The binder covers a mixed surface of helices and loop on a DUF29 domain-containing protein from Cyanophyceae, where charged side chains lie among hydrophobic ones. All structures here, and all gains, losses and ties in binding, are computational estimates rather than measurements.

Target sequence: MEDLAKNEKRRVRSLLEQIIRHLLLYQYWDLEKQRNTNHCAAEIISFRNQVNEDLSANLRNYLEKNFSIIYSNGLDYVKAKTDLTDLPELCPYTLEQILDKNWLP

Starting binder, an 85-residue minibinder: QTILQKLEIAEPQRESLYDEYEKTKKIAKQNPSKKLKKKLKRLKKEANKLQLIIFALDRLRRERKKKKNKNKKHKKKKKKKKKKQ

Computed backbone of the complex, before any changes:
């Protein structure tokens, strides 16, 4: 039971990091890359569907407790992938925005 | 003070801390100092603390809304039972 909860936490954390990565790429990466914004938005929709499917109150609390670390990991990935230099160090999105199927920056 | 009123105070405070952090970070990048690094650590700690408070307030708001809906369902069940009698 504890190991199953660990796996669910790992899964929702990974999904949230994926959403954050794609939100940052969608909002901040280069106008030329924004011609692929439909692909980025589709990935965000897919990850949102997956995380919202499994999101319990306990898993939401876990994401909230670890929110700063999860954002930091997503930010580090985008910094490594791109040449972007002025990305926000503190998450510019609320958790509600990240999970909202109808919201994009 | 209601939950919504507390959120209306806390959310602009968080944004103010975020703005001060980013402003201080730009200054520290150009002119690093021990004082500025200390300020950045303090601002980040305060912003994270406030974010946790906002998460707790949002949870209380959602729980209050669920309780309200549950009470409406209970009232409907009591009305239906009385009509049947």
């Amino acid at each position: 039971m504890e190991d199953l909860a660990k796996n669910e936490k790992r899964r929702v954390r990974s999904l949230l990091e994926q959403i954050i990565r794609h939100l940052l790429l969608y909002q901040y990466w280069d106008l030329e890359k924004q011609r692929n914004t439909n692909h980025c938005a589709a990935e965000i929709i897919s990850f949102r569907n997956q995380v919202n499917e499994d999101l319990s109150a306990n898993l939401r609390n876990y994401l909230e407790k670890n929110f700063s670390i999860i954002y930091s990991n997503g930010l580090d990935y985008v910094k490594a992938k791109t040449d972007l230099t002025d990305l926000p160090e503190l998450c510019p999105y609320t958790l509600e925005q990240i999970l909202d199927k109808n919201w994009l920056p | 003070q209601t939950i919504l009123q507390k959120l209306e105070i806390a959310e602009p405070q968080r944004e103010s801390l975020y703005d001060e952090y980013e402003k201080t970070k730009k200054i520290a990048k150009q002119n690093p100092s021990k004082k500025l690094k200390k300020k950045l650590k303090r601002l980040k700690k305060e912003a994270n603390k406030l974010q946790l408070i906002i998460f707790a307030l949002d949870r209380l708001r959602r729980e209050r809304k669920k309780k309200k809906n549950k009470n409406k369902k209970h009232k409907k069940k009591k009305k239906k039972k009385k009509k049947k009698q």

Each step changes the binder and is compared with the baseline, the best design so far.

## Step 1: Leu52

Phenylalanine goes in place of Leu52, a second-helix residue that grazes the target's Glu64 and Lys65. With this change, the binder is expected to bind far less tightly. No reliable pose emerges; the rigid ring may be too bulky for this spot.

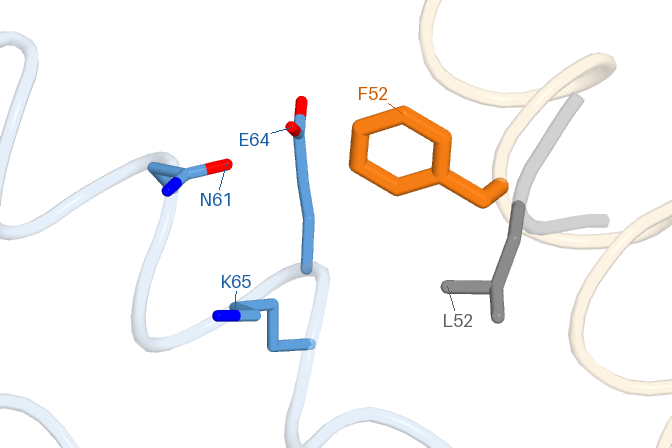
Phenylalanine in place of Leu52 near Asn61, Glu64 and Lys65, with the old side chain gray, the new one orange and target residues blue. In every panel, a dashed line is a polar contact in that particular model; only those that persist from model to model count as bonds in the text.

## Step 2: Tyr21, Asn48 and Arg62

Phenylalanine goes in place of both Tyr21 and Asn48, and alanine in place of Arg62. Tyr21, in the first helix, rests on the target's Glu89 and Leu90. In the second, Asn48 brushes target Ser68, while Arg62 lies against the like-charged target Arg60 and forms a salt bridge with Glu64.

Swapped into the baseline, these changes severely impair predicted binding. The placement becomes uncertain, and no single change can be blamed.

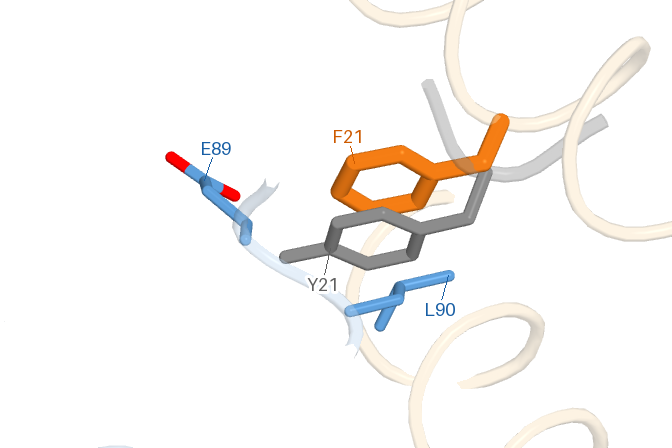
Phenylalanine in place of Tyr21, with target Glu89 and Leu90.

## Step 3: Ala47 and Arg62

Proline goes in place of Ala47, at the fringe of target Leu90, and histidine in place of Arg62, the partner of target Glu64. Computed affinity turns out much lower, with no dependable pose. Proline could disrupt the second helix, though its effect cannot be separated from the histidine's.

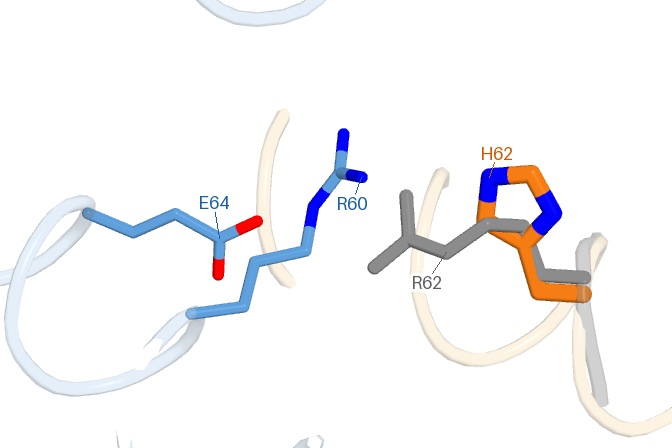
Histidine in place of Arg62, overlaid on the baseline pose, with target Arg60 and Glu64.

## Step 4: Phe55

Methionine goes in place of Phe55, which sits in the second helix against the target's Glu64, Phe67 and Leu95. The binder is expected to bind about as tightly.

Met55 keeps target Phe67 and Leu95 and trades Glu64 for Thr94. The binder's Gln51 gains a hydrogen bond to the backbone of target Tyr93, while its Arg59 loses one to Asn61. A flexible hydrophobic chain apparently serves as well as the ring. The baseline keeps Phe55.

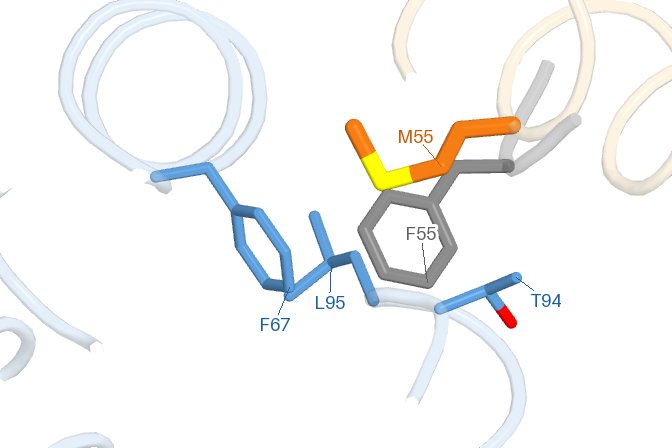
Methionine in place of Phe55, with the old binder overlaid on the new pose, beside target Phe67, Thr94 and Leu95.

## Step 5: Lys25 and Arg59

Methionine goes in place of Lys25, which forms a salt bridge with target Glu89, and threonine in place of Arg59, which pairs with target Glu64 and hydrogen-bonds to Asn61. Together they sharply weaken modelled binding and leave the pose unresolved. Removing a positive charge from each helix plausibly costs attraction to this acidic surface.

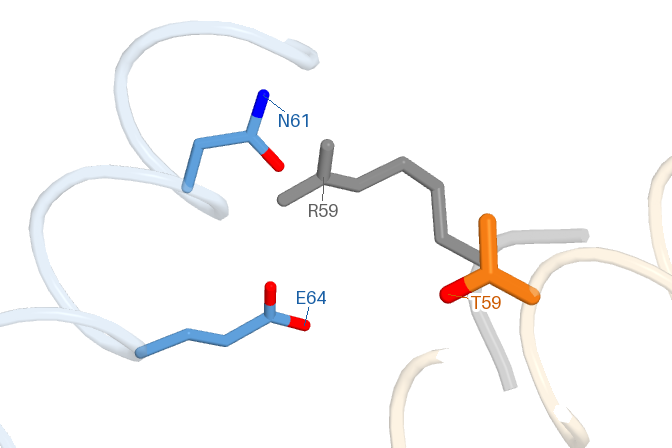
Threonine in place of Arg59, overlaid on the baseline pose, with target Asn61 and Glu64.

## Step 6: Tyr21

Histidine goes in place of Tyr21, the ring lying on target Glu89 and Leu90. Predicted affinity is essentially unchanged.

His21 covers the same residues, so a smaller polar ring seems sufficient. The binder's Lys25 loses its salt bridge to target Glu89, while its Lys29 gains one to Asp86. The change is not kept.

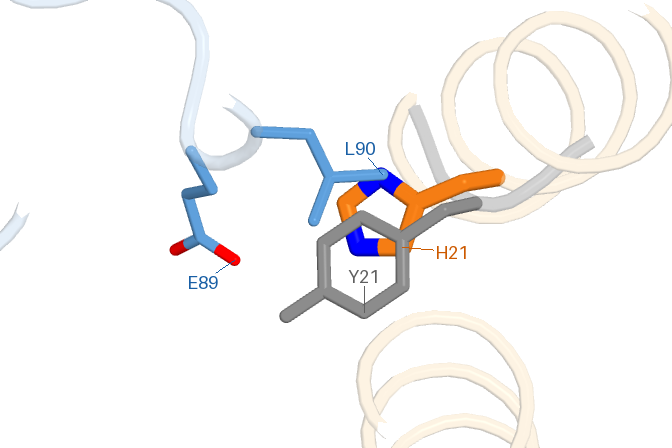
Histidine in place of Tyr21, with target Glu89 and Leu90.

## Step 7: Tyr21 and Arg59

Methionine goes in place of both Tyr21, over target Glu89 and Leu90, and Arg59, beside target Asn61 and Glu64. The binder is expected to bind much more weakly, and it cannot be placed with confidence. As in step 5, losing Arg59 accompanies a large drop, but the missing ring at 21 could also matter.

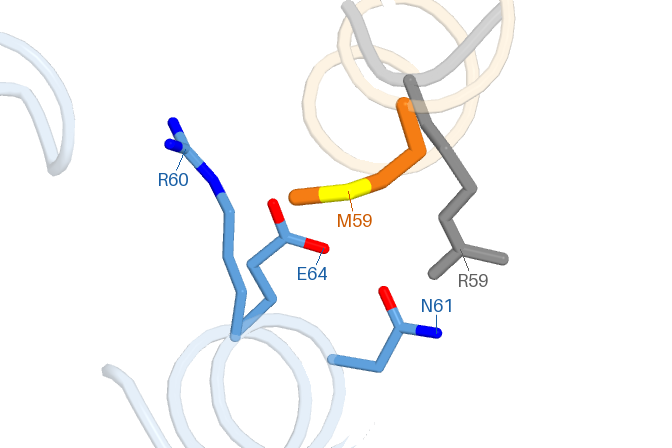
Methionine in place of Arg59, overlaid on the baseline pose, with target Arg60, Asn61 and Glu64.

## Step 8: Arg14 and Phe55

Glutamine goes in place of Arg14, a first-helix residue skimming target Thr94, and tyrosine in place of Phe55, against target Glu64, Phe67 and Leu95. In the baseline, this pair greatly impairs computed binding and yields no trustworthy pose. Tyrosine's hydroxyl may suit the hydrophobic patch poorly, but either change could be responsible.

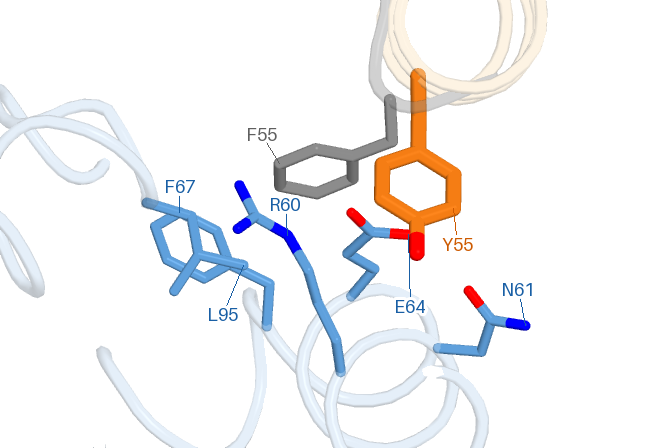
Tyrosine in place of Phe55, overlaid on the baseline pose, with target Glu64, Phe67 and Leu95 among its neighbours.

## Step 9: Glu15

Glutamine goes in place of Glu15, a first-helix residue with no lasting target contact. Predicted affinity turns out higher, and this becomes the baseline.

Gln15 makes no lasting contact either. The binder's Lys29 gains a salt bridge to target Asp86 and its Arg59 settles against Asn61, while Lys25 loses its bridge to Glu89. The contacts do not clearly explain the gain; shedding a negative charge may ease the approach to an acidic site.

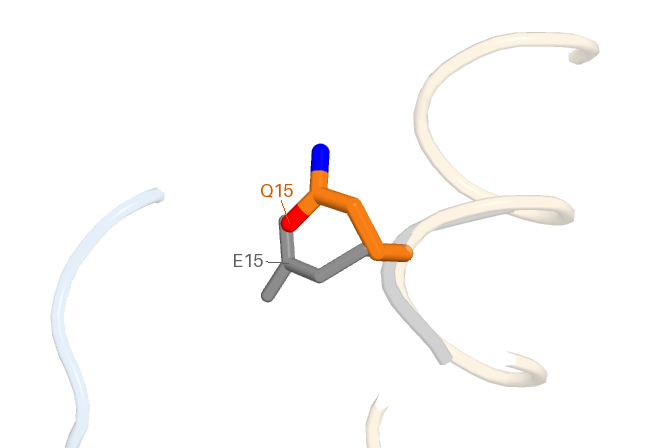
Glutamine in place of Glu15, with no target residue near enough to draw.

## Step 10: Asp58, Lys80 and Lys83

Phenylalanine goes in place of Asp58, which sits near the like-charged target Glu96. Leucine goes in place of Lys80 and glutamine in place of Lys83, both out of steady contact at the second helix's far end. The binder is expected to bind far less tightly, with no convincing pose. A large hydrophobic ring may be a poor neighbour for target Glu96, although the cause is not isolated.

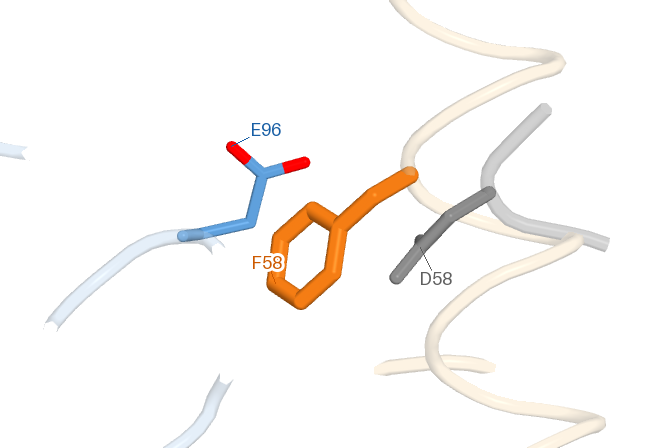
Phenylalanine in place of Asp58, with target Glu96.

## Step 11: Arg14

Leucine goes in place of Arg14, which only brushes target Thr94. Swapped into the baseline, it severely weakens predicted binding, and the pose becomes unreliable. So slight a contact does not explain so large a loss.

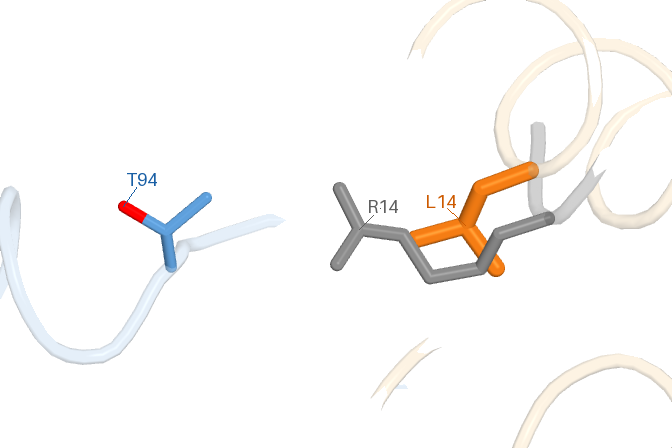
Leucine in place of Arg14, with target Thr94.

## Step 12: Lys83 and Lys84

Glutamine goes in place of Lys83 and asparagine in place of Lys84, neither in sustained contact with the target. Computed affinity stays about level, and the baseline stands.

The new residues also stay clear, while the binder's Arg59 slips off target Asn61. These distant charges appear dispensable, making Gln83 an unlikely cause of the loss in step 10.

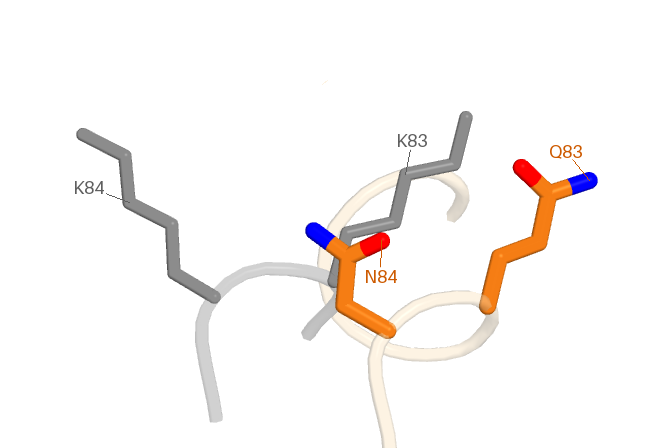
Glutamine in place of Lys83 and asparagine in place of Lys84, with the old binder overlaid on the new pose and no target residue near enough to draw.

## Step 13: Tyr18, Tyr21 and Glu22

Valine goes in place of Tyr18, histidine in place of Tyr21 and asparagine in place of Glu22. All face the target's loop: Tyr18 rests on Leu90, Tyr21 on Glu89 and Leu90, and Glu22 hydrogen-bonds to the Glu89 backbone. The binder is expected to bind far more tightly, and all three changes enter the baseline.

Val18 meets target Leu90 and Pro92, His21 keeps the old contacts, and Asn22 lies against Pro88. The binder's Arg14 now hydrogen-bonds to the backbone of target Cys91, and its Lys25 regains Glu89. Smaller side chains and less negative charge may seat the helix better on this acidic loop. Histidine alone made little difference in step 6, so the gain probably needs one or both of the other changes.

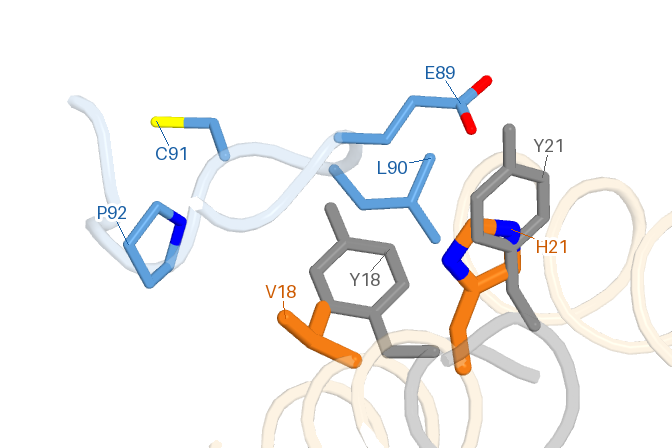
Valine in place of Tyr18 and histidine in place of Tyr21, with target Glu89, Leu90, Cys91 and Pro92.

## Step 14: Arg14

Asparagine goes in place of Arg14, now hydrogen-bonded to the backbone of target Cys91. The change impairs modelled binding and is dropped.

Asn14 holds no steady contact. The binder's Val18 leaves target Pro92, its Gln51 leaves Phe67, and its Glu11 comes near the like-charged Glu96. New hydrogen bonds from binder Asn22 to the loop backbone evidently do not compensate. A short polar side chain may fail to support the surrounding packing.

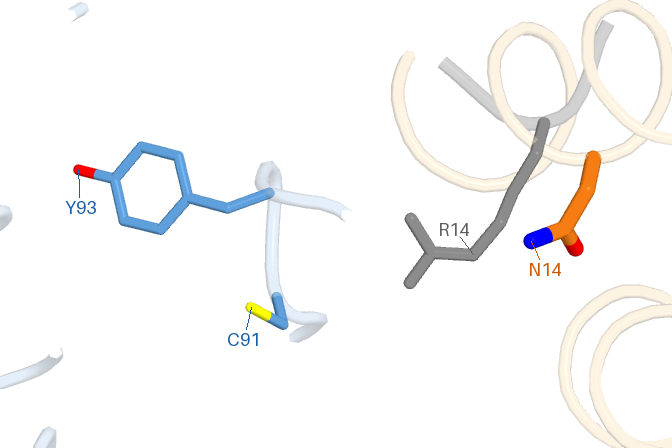
Asparagine in place of Arg14, with target Cys91 and Tyr93.

## Step 15: Lys25, Asp58 and Arg62

Serine goes in place of Lys25, asparagine in place of Asp58 and phenylalanine in place of Arg62. Lys25 pairs with target Glu89, Asp58 is near Glu96, and Arg62 bridges to Glu64 beside Arg60. Predicted affinity comes out about the same, so none is kept.

Ser25 just grazes target Glu89, Asn58 hydrogen-bonds to Glu96, and Phe62 rests on Ala57. Relief from like-charge repulsion may offset the lost salt bridges. Neither Lys25 nor Arg62 seems indispensable in this combination.

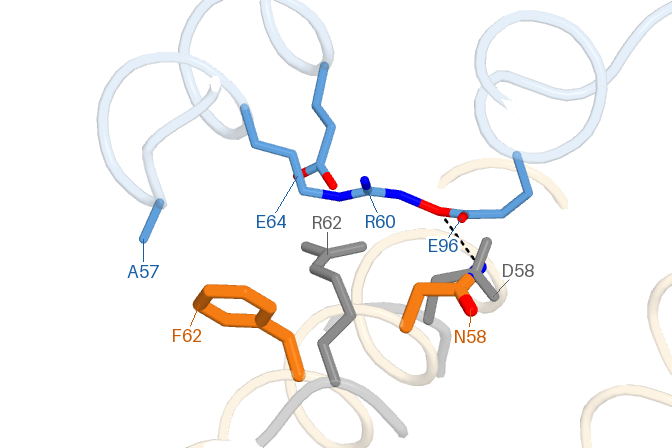
Phenylalanine in place of Arg62 and asparagine in place of Asp58, with target Ala57, Arg60, Glu64 and Glu96.

## Step 16: Glu11, Arg61 and Arg62

Aspartate goes in place of Glu11, which lies against target Thr94, and alanine in place of Arg61, now only lightly touching target Glu96. Methionine goes in place of Arg62, the partner of target Glu64. The binder is expected to bind much less tightly.

Asp11 scarcely reaches target Thr94, Ala61 loses contact, and Met62 lies against Arg60 without a salt bridge. Unlike step 15, this removes positive charges while leaving the binder's Asp58 facing target Glu96, which may explain the difference.

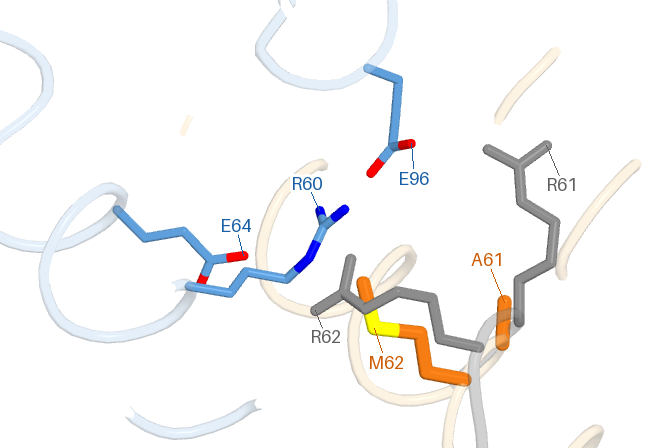
Methionine in place of Arg62 and alanine in place of Arg61, with target Arg60, Glu64 and Glu96.

## Step 17: Arg14 and Phe55

Leucine goes in place of Arg14, which hydrogen-bonds to the backbone of target Cys91, and methionine in place of Phe55, against target Glu64, Phe67 and Leu95. Swapped into the baseline, the pair boosts predicted binding, and both are kept.

Leu14 lightly touches target Cys91, Pro92 and Thr94, while Met55 rests on Glu64 and Phe67. The binder's Gln51 takes up a hydrogen bond to the Cys91 backbone, and its Asn22 and Lys26 engage target Asp86. On earlier baselines, Leu14 alone gave a large loss and Met55 alone a tie. The gain therefore seems to depend on their pairing, the reshaped first helix, or both.

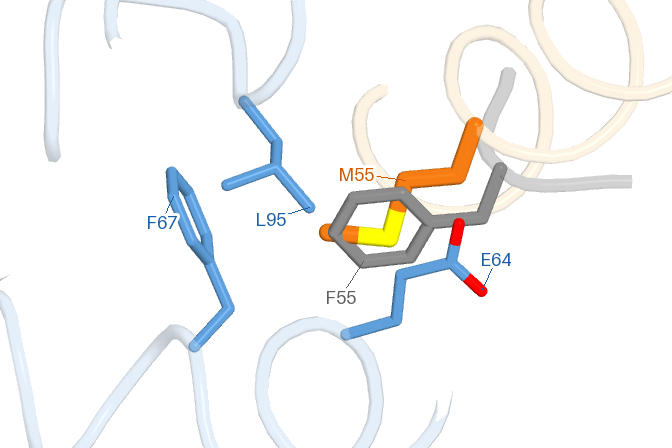
Methionine in place of Phe55, with target Glu64, Phe67 and Leu95.

## Step 18: Asp58

Glutamate goes in place of Asp58, which touches target Glu96 despite their shared charge. Computed affinity is effectively unchanged, and Asp58 stays. Glu58 makes the same contact, so its extra length presumably leaves the repulsion intact.

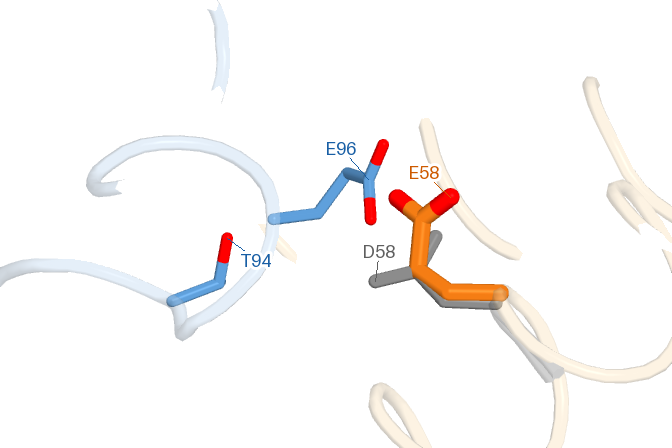
Glutamate in place of Asp58, with target Thr94 and Glu96.

## What the target wants

The best design comes from step 17 and carries Leu14, Gln15, Val18, His21, Asn22 and Met55. It is predicted to bind far more tightly than the start, with a confidently modelled interface.

Final binder: QTILQKLEIAEPQLQSLVDEHNKTKKIAKQNPSKKLKKKLKRLKKEANKLQLIIMALDRLRRERKKKKNKNKKHKKKKKKKKKKQ

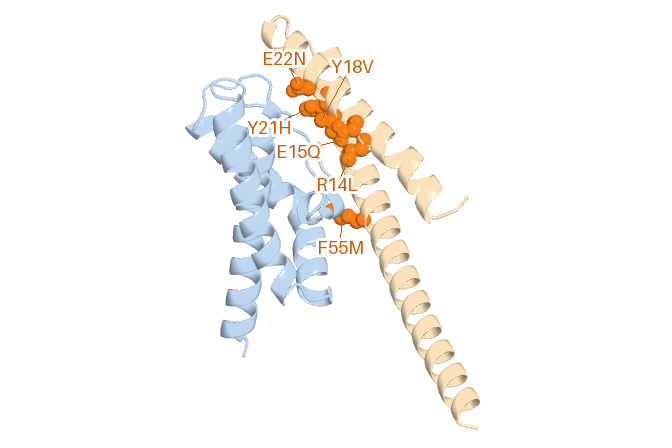
The final complex, with the target pale blue, the binder pale orange and side chains that differ from the start as orange spheres.

Along the target's loop, the predictions favor a compact, less acidic first helix. They support a small hydrophobic residue at binder position 18 against target Leu90 and Pro92, and histidine or tyrosine at 21 over Glu89 and Leu90. Neutral amides at binder positions 15, 22 and 51 hydrogen-bond to the loop's backbone, while lysines at 25 and 26 pair with target Glu89 and Asp86.

On the second helix, they favor methionine or phenylalanine at 55 against target Phe67, with arginines at 59 and 62 facing target Glu64. Binder Arg59 is replaced only in combinations that fare badly, whereas Arg62 can go when other changes appear to rebalance the charge. Position 14 depends on context, with leucine favored only alongside Met55 and the reshaped first helix.

The predictions argue against phenylalanine at binder position 52 and asparagine at 14. More tentatively, since these changes come in groups, they discourage proline within the second helix, tyrosine at 55, phenylalanine at 58, and stripping positive charge from the interface while acidic residues still face the target's own.